The binder covers one face of a β-sheet in the CRISPR-associated endoribonuclease Cas2 from Nanoarchaeota, a largely hydrophobic surface bordered by charged loops. It is a 66-residue minibinder whose second helix lies across the strands, with the first helix alongside.

Target sequence: MQYKINMYAIVVYDVNVSRQNQIREFLRKYLYHVQRSVFEGEISPSSLYYMKKILQSYIGETDSLIIYVLRDKSCLMDKIVLGEDKDLQIY

Starting binder: DDDDDDRRRLRRRLRRLERAVRAADARFRRARDRNRDGGDPDEVRRTLIALAIVELQYIRVRAELS

Backbone model:
């Protein structure tokens, strides 16, 4: 039986060009760059909390960033939206 | 007049994006259900990324209309 509590995070963002390098270089510390404006990887709850906090400080007025938190890459546990429409309800 | 046309174009785009978000969400949910007991986690991941991309496009257009 495995007792570790690791999450899988997927980060997708739409940020002003002036902040893209800052966001990208920061995300590289925690996650893998898998395609344009998309990062993903395993992350601990404490690292996720810190990453979210720092990303909130980087996000500017016209920026949006979504963090999906999954267990075992298949079970969506949480959706975190930073910036524009933080409490998004599309449907 | 030009401003009215731009906003009308944005509203049409927003409705298209809303439909695209709903379709992407449905694909994600089907992928999740198909892979509940193990299977292809890449399908779940890919459909979720596709959903996020259209959600961000929707957010941008909605902000332009507000």
């Amino acid at each position: 039986m495995q007792y570790k509590i690791n999450m899988y995070a997927i980060v997708v963002y739409d940020v002003n060009v002036s902040r893209q390098n800052q966001i990208r270089e920061f995300l590289r510390k925690y996650l893998y760059h898998v395609q344009r404006s998309v990062f993903e990887g395993e992350i601990s709850p404490s690292s996720l909390y810190y990453m979210k906090k720092i990303l909130q400080s980087y996000i500017g007025e016209t920026d949006s960033l979504i963090i999906y938190v999954l267990r075992d890459k298949s079970c969506l546990m949480d959706k975190i939206v930073l910036g524009e429409d933080k409490d998004l309800q599309i449907y | 007049d030009d401003d009215d046309d731009d906003r009308r174009r944005l509203r049409r785009r927003l409705r298209r994006l809303e439909r695209a978000v709903r379709a992407a969400d449905a694909r994600f949910r089907r992928a999740r259900d198909r892979n509940r007991d193990g299977g292809d986690p890449d399908e779940v991941r890919r459909t979720l990324i596709a959903l996020a991309i259209v959600e961000l496009q929707y957010i941008r257009v909605r902000a332009e209309l507000s």

All structures and binding effects described here are computed predictions, not measurements. Each variant is built on and compared with the template, the best design so far. Substitutions always refer to the binder.

## Variant 1: L48M

Q: Binder Leu48, on helix 2, packs against target Tyr68, Leu70 and Leu76. Can methionine do the same job?

A: The modelled interface deteriorates sharply, and no reliable binding mode is predicted. Methionine is also hydrophobic, but it is longer and more flexible, so this patch may depend on leucine's branched shape.

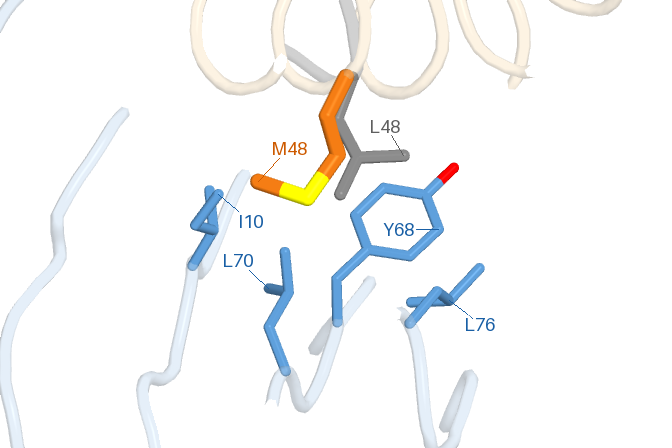
L48M laid onto the template's pose near target Tyr68, Leu70 and Leu76, with the old side chain gray, the new one orange and target residues blue. Throughout, dashed lines are the polar contacts of just the one model drawn; the text goes by what most predictions agree on, which may be fewer bonds.

## Variant 2: V21T

Q: On helix 1, binder Val21 rests on target Ile90 and Tyr91. What does threonine change?

A: The modelled interface is about as good as before, and the template stays. Thr21 keeps both contacts, probably because it resembles valine in shape and this peripheral site can accommodate a hydroxyl.

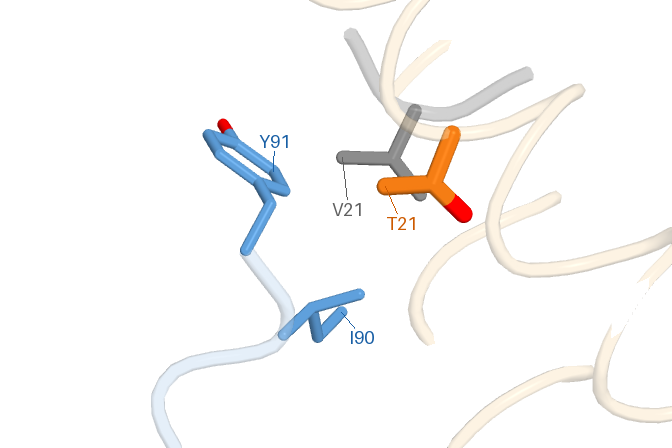
V21T beside target Ile90 and Tyr91.

## Variant 3: E18L/I53S/I59N

Q: Binder Glu18 grazes target Ile90, Ile53 brushes target Val12 and Gln35, and Ile59 lies against target Glu84, Asp85 and Leu88. What if all three switch polarity?

A: The variant underperforms badly in silico, and its placement becomes uncertain. Making two isoleucines polar may strip useful hydrophobic surface from helix 2, though no substitution is tested alone.

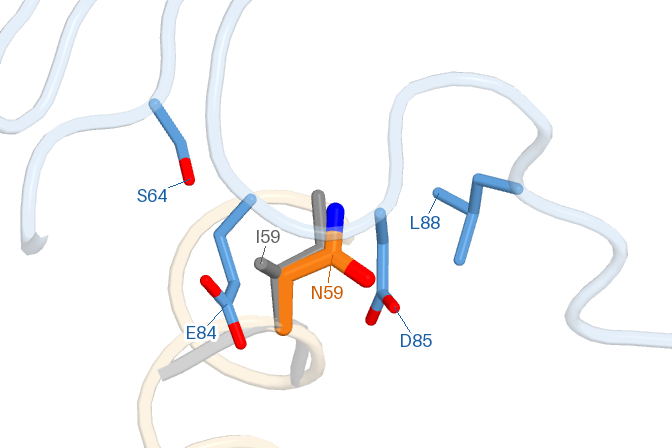
I59N laid onto the template's pose near target Glu84, Asp85 and Leu88.

## Variant 4: R45K/L48F/Y58F

Q: Binder Arg45 contacts target Ile10 and forms a salt bridge with Glu40. Binder Leu48 sits on target Tyr68, Leu70 and Leu76, and binder Tyr58 on target Leu88 and Ile90. How do related side chains fare?

A: The combination is computed to be highly unfavorable, with no dependable docked structure. Charge and aromatic character survive, but shapes change. Phenylalanine may fit poorly at 48, although the other substitutions could also contribute.

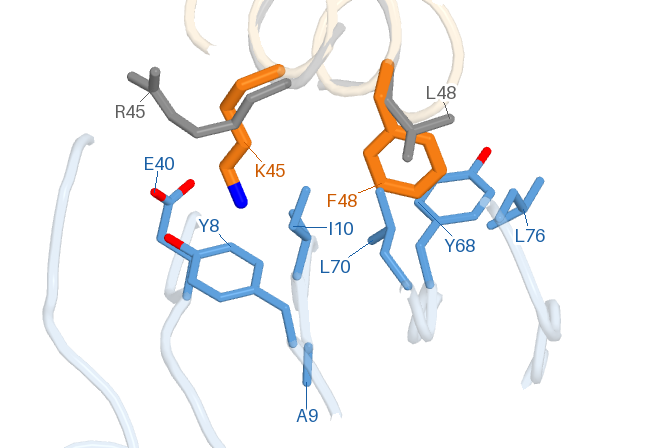
L48F and R45K laid onto the template's pose near target Ile10, Glu40, Tyr68 and Leu76.

## Variant 5: A52Y

Q: Binder Ala52, midway along helix 2, faces target Val12 and Tyr68. What happens with tyrosine there?

A: The design is far inferior by the score, and the prediction cannot place it with confidence. Alanine's methyl group already reaches the sheet, so a large ring probably forces the helix away.

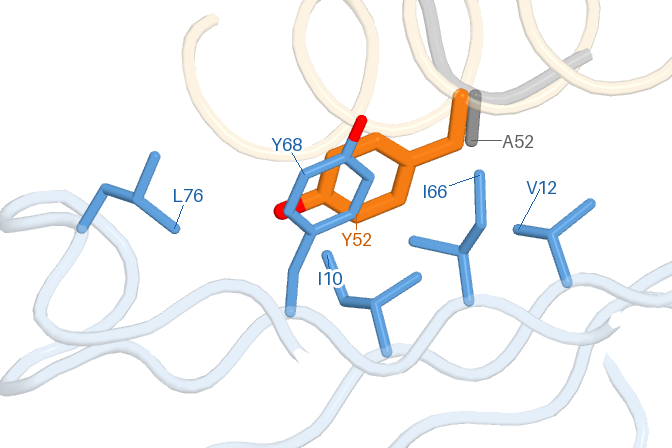
A52Y laid onto the template's pose near target Val12, Ile66 and Tyr68.

## Variant 6: I49L/Y58L/R62H

Q: Binder Ile49 touches target Ile10 and Val38, Tyr58 covers target Leu88 and Ile90, and Arg62 pairs with target Asp85. What follows from two leucines and a histidine?

A: The modelled interface deteriorates severely, leaving no trustworthy pose. The leucines reshape hydrophobic contacts, while the shorter, mostly neutral histidine is unlikely to keep a salt bridge. Any of these could matter.

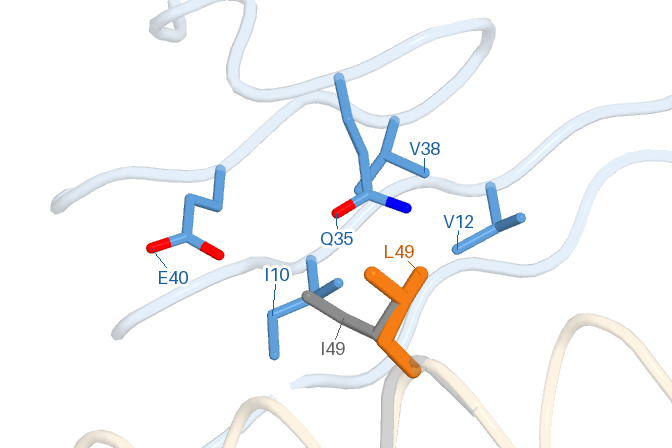
I49L laid onto the template's pose near target Ile10, Val12 and Val38.

## Variant 7: F28M/L51W/L56F

Q: Binder Phe28 meets target Leu76, Leu51 skims target Tyr68, and Leu56 nestles among target Val12, Tyr13, Asp14, Ser64 and Ile66. What does redistributing the aromatic rings do?

A: This variant falls far short of the template in silico and has no convincing binding mode. Crowding around the well-enclosed position 56 is plausible, but cannot be separated from adding tryptophan or removing Phe28's ring.

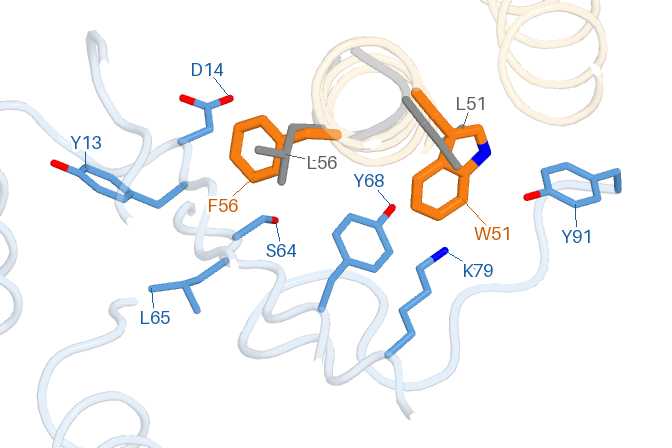
L56F and L51W laid onto the template's pose near target Tyr13, Asp14, Ser64 and Tyr68.

## Variant 8: V44Q

Q: Early in helix 2, binder Val44 leans on target Ser74. How does glutamine compare?

A: It is computed to be unfavorable, though less drastically. Gln44 only brushes target Ser74, suggesting that compact valine fits this loop better than a long, polar side chain.

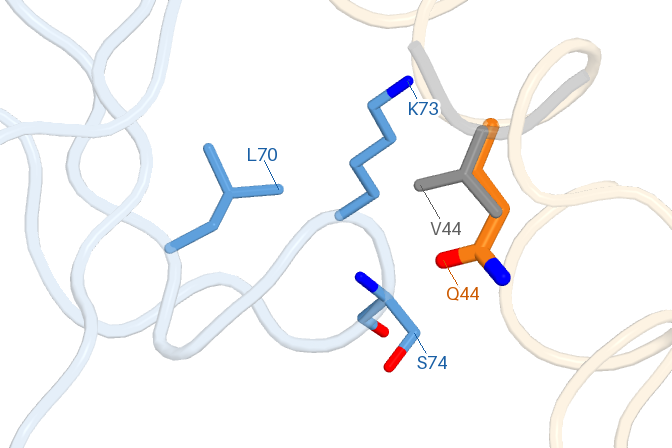
V44Q beside target Leu70, Lys73 and Ser74.

## Variant 9: A63K

Q: Near the end of helix 2, binder Ala63 touches target Glu84. What does lysine do here?

A: The modelled interface improves, and A63K enters the template. Lys63 hydrogen-bonds to the backbone of target Glu61 and Asp63. Its long chain probably brings the amino group within reach of carbonyl oxygens in this acidic loop. The gain comes despite looser packing of binder Val21 on target Ile90 and binder Ile59 on target Glu84.

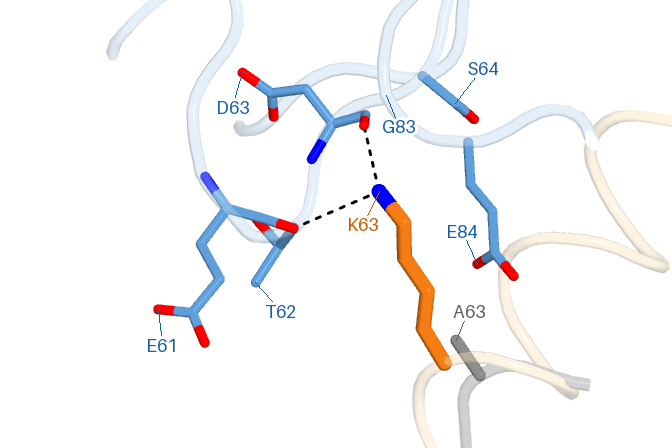
A63K beside target Glu61, Asp63 and Glu84.

## Variant 10: P41V/R60V/K63T

Q: Binder Pro41 rests against target Lys73, Arg60 forms a salt bridge with target Asp14, and Lys63 bonds to the backbone of target Glu61 and Asp63. What if all become small, β-branched residues?

A: The variant strongly underperforms in silico, with no well-defined pose. Valine cannot form the salt bridge, and threonine is probably too short for lysine's hydrogen bonds. Losing proline at the start of the helix may also count.

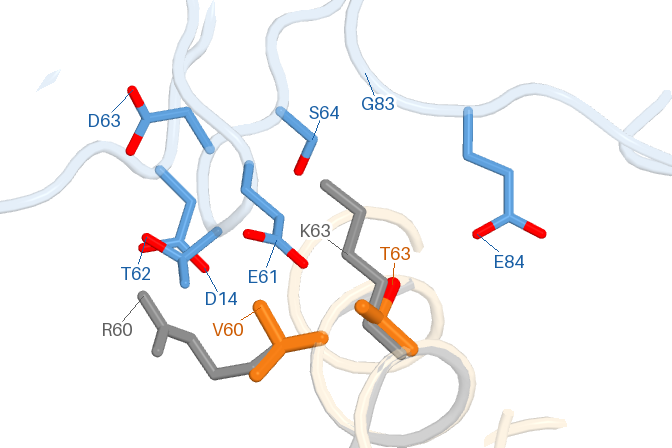
K63T and R60V laid onto the template's pose near target Asp14, Glu61 and Asp63.

## Variant 11: R32L/P41E/K63R

Q: Binder Arg32 has no stable target contact, Pro41 sits by target Lys73, and Lys63 bonds to the target loop at Glu61 and Asp63. How do leucine, glutamate and arginine compare?

A: Together they are much inferior by the score, although the binder still docks. Leu32 grazes target Ser74, and Glu41 packs against target Lys73. Arg63 lies against target Thr62 and hydrogen-bonds to Ser64 and the backbone of Thr62, Asp63 and Gly83.

Elsewhere, binder Leu48 loses target Leu76 and binder Glu55 loses target Ile66. Poorer seating on the sheet may outweigh the added hydrogen bonds, but the responsible substitution is unclear.

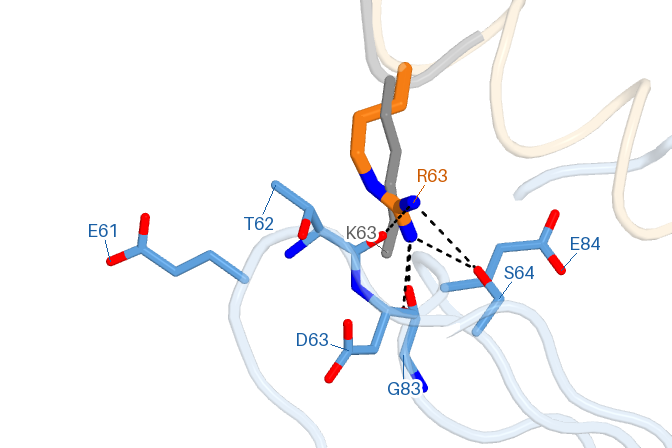
K63R beside target Thr62, Asp63, Ser64 and Gly83.

## Variant 12: R45H/L48M/R62W

Q: Binder Arg45 engages target Ile10 and Glu40, Leu48 contacts target Tyr68, Leu70 and Leu76, and Arg62 now pairs with target Glu84. What do histidine, methionine and tryptophan bring?

A: The result is computed to be very unfavorable, and the binder's position is unresolved. L48M alone had this effect on the starting design and may be sufficient here, so little can be concluded about the arginines.

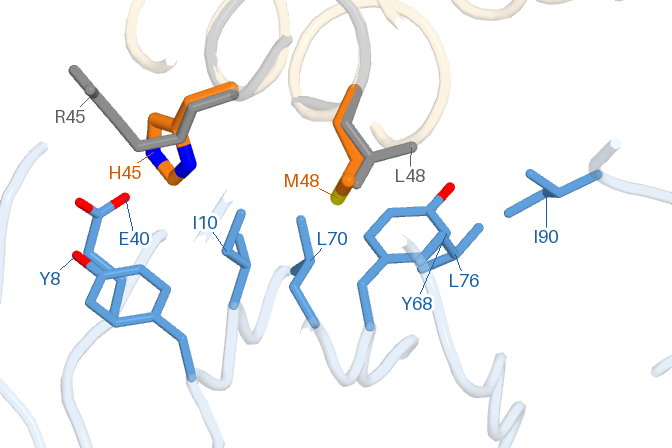
L48M and R45H laid onto the template's pose near target Ile10, Glu40, Tyr68 and Leu76.

## Variant 13: L48V/L56H/I59V

Q: Binder Leu48 and Leu56 occupy the patches around target Tyr68 and Val12 respectively, while Ile59 now lightly touches target Ser64, Val81 and Glu84. What is the effect of two valines and a histidine?

A: The modelled interface deteriorates greatly, and no credible pose emerges. The shorter valines may leave gaps, and histidine puts a polar ring in an enclosed site. Their separate effects are unknown.

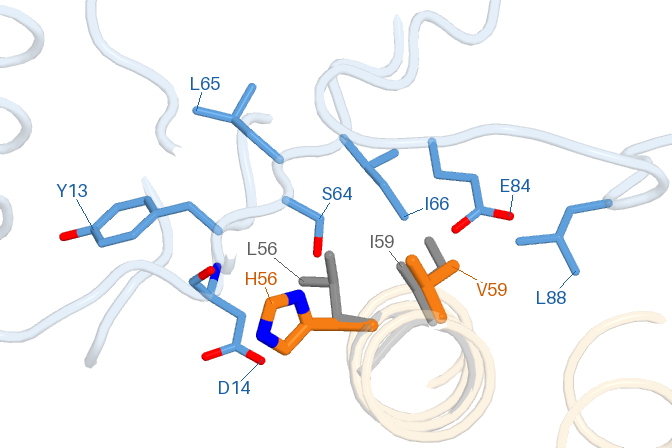
L56H and I59V laid onto the template's pose near target Asp14, Ser64, Ile66 and Glu84.

## Variant 14: R45I

Q: Binder Arg45 combines packing on target Ile10 with a salt bridge to Glu40. What happens with isoleucine?

A: The variant performs on a par with the template in silico and is not kept. Ile45 packs against target Tyr8, Ile10 and Lys73, while binder Val21 regains target Ile90. Hydrophobic contact appears to compensate for the lost salt bridge.

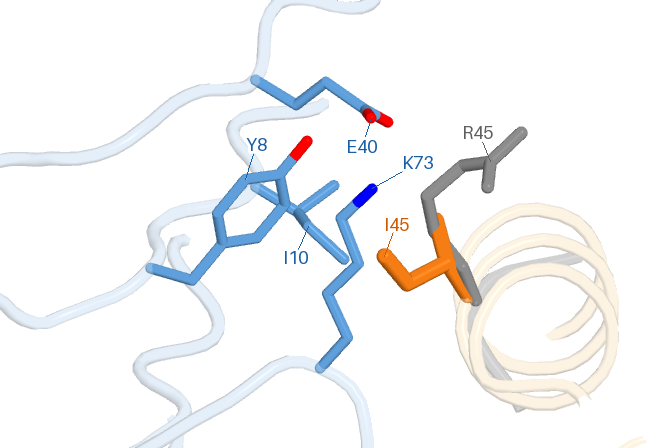
R45I beside target Tyr8, Ile10, Glu40 and Lys73.

## Variant 15: A52Y

Q: Binder Ala52 still faces target Val12 and Tyr68. How does tyrosine fare with Lys63 in the template?

A: It is again computed to be strongly unfavorable, with no reliable placement. The same result in both backgrounds supports the idea that there is little room here.

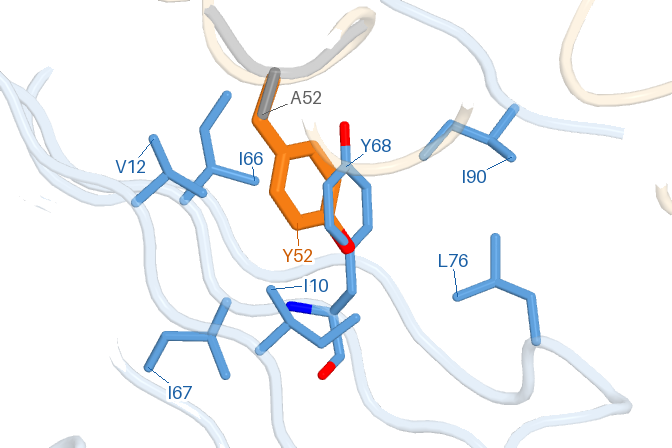
A52Y laid onto the template's pose near target Ile10, Val12 and Tyr68.

## Variant 16: D25Q/N35S/R45I

Q: Binder Asp25 now only grazes target Tyr91, Asn35 has no steady target partner, and Arg45 meets target Ile10 and Glu40. What does isoleucine at 45 do alongside two polar substitutions on helix 1?

A: The variant outperforms the template in silico, and all three substitutions are kept. Gln25 packs on target Tyr91, Ser35 brushes target Ser74, and Ile45 contacts target Tyr8, Ile10 and Lys73. Target Lys73 also gains a salt bridge with binder Asp42 and packing from binder Val44, while binder Leu48 reaches target Ile10.

Because R45I alone was neutral, the gain probably needs one or both helix 1 substitutions, perhaps acting together with it.

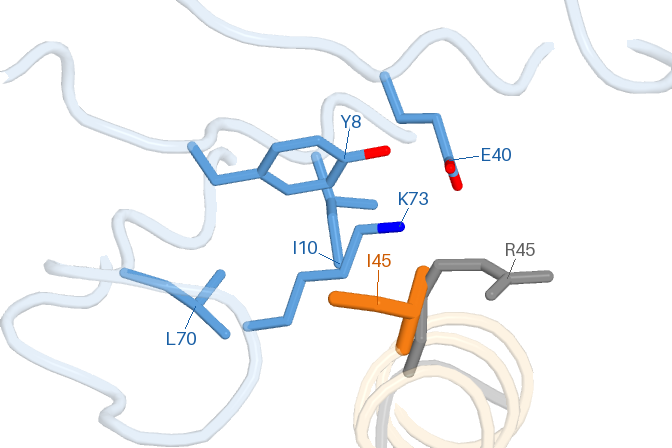
R45I beside target Tyr8, Ile10, Leu70 and Lys73.

## What this target wants

The best design overall is variant 16, carrying D25Q/N35S/R45I/A63K. Its interface is confidently predicted and is computed to be superior to the starting one.

Final binder: DDDDDDRRRLRRRLRRLERAVRAAQARFRRARDRSRDGGDPDEVIRTLIALAIVELQYIRVRKELS

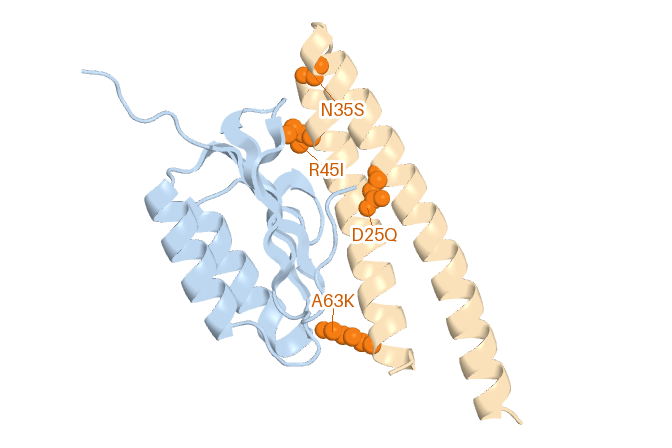
The final complex, with the target pale blue, the binder pale orange and side chains that differ from the start shown as orange spheres.

The predictions favor a closely fitted hydrophobic stripe on binder helix 2: leucine at 48 against target Tyr68, Leu70 and Leu76, small alanine at 52 over target Val12, and compact valine at 44. Binder Ile49, Leu56 and Ile59 extend the stripe, though they were changed only in combinations. Position 45 accepts arginine or isoleucine. From helix 1, Phe28 and Gln25 cover target Leu76 and Tyr91.

Around the stripe, the predictions favor complementary polar groups, most clearly lysine at 63 reaching the backbone of the target's acidic loop. The final model also pairs binder Asp42, Glu55, Arg60 and Arg62 with target Lys73, Lys79, Asp14 and Glu84 respectively, although these salt bridges were not tested individually.

The modelled results argue against bulk at 52, glutamine at 44, even a mild replacement for Leu48, and extra hydrogen bonds at the edge when they come with poorer packing on the sheet.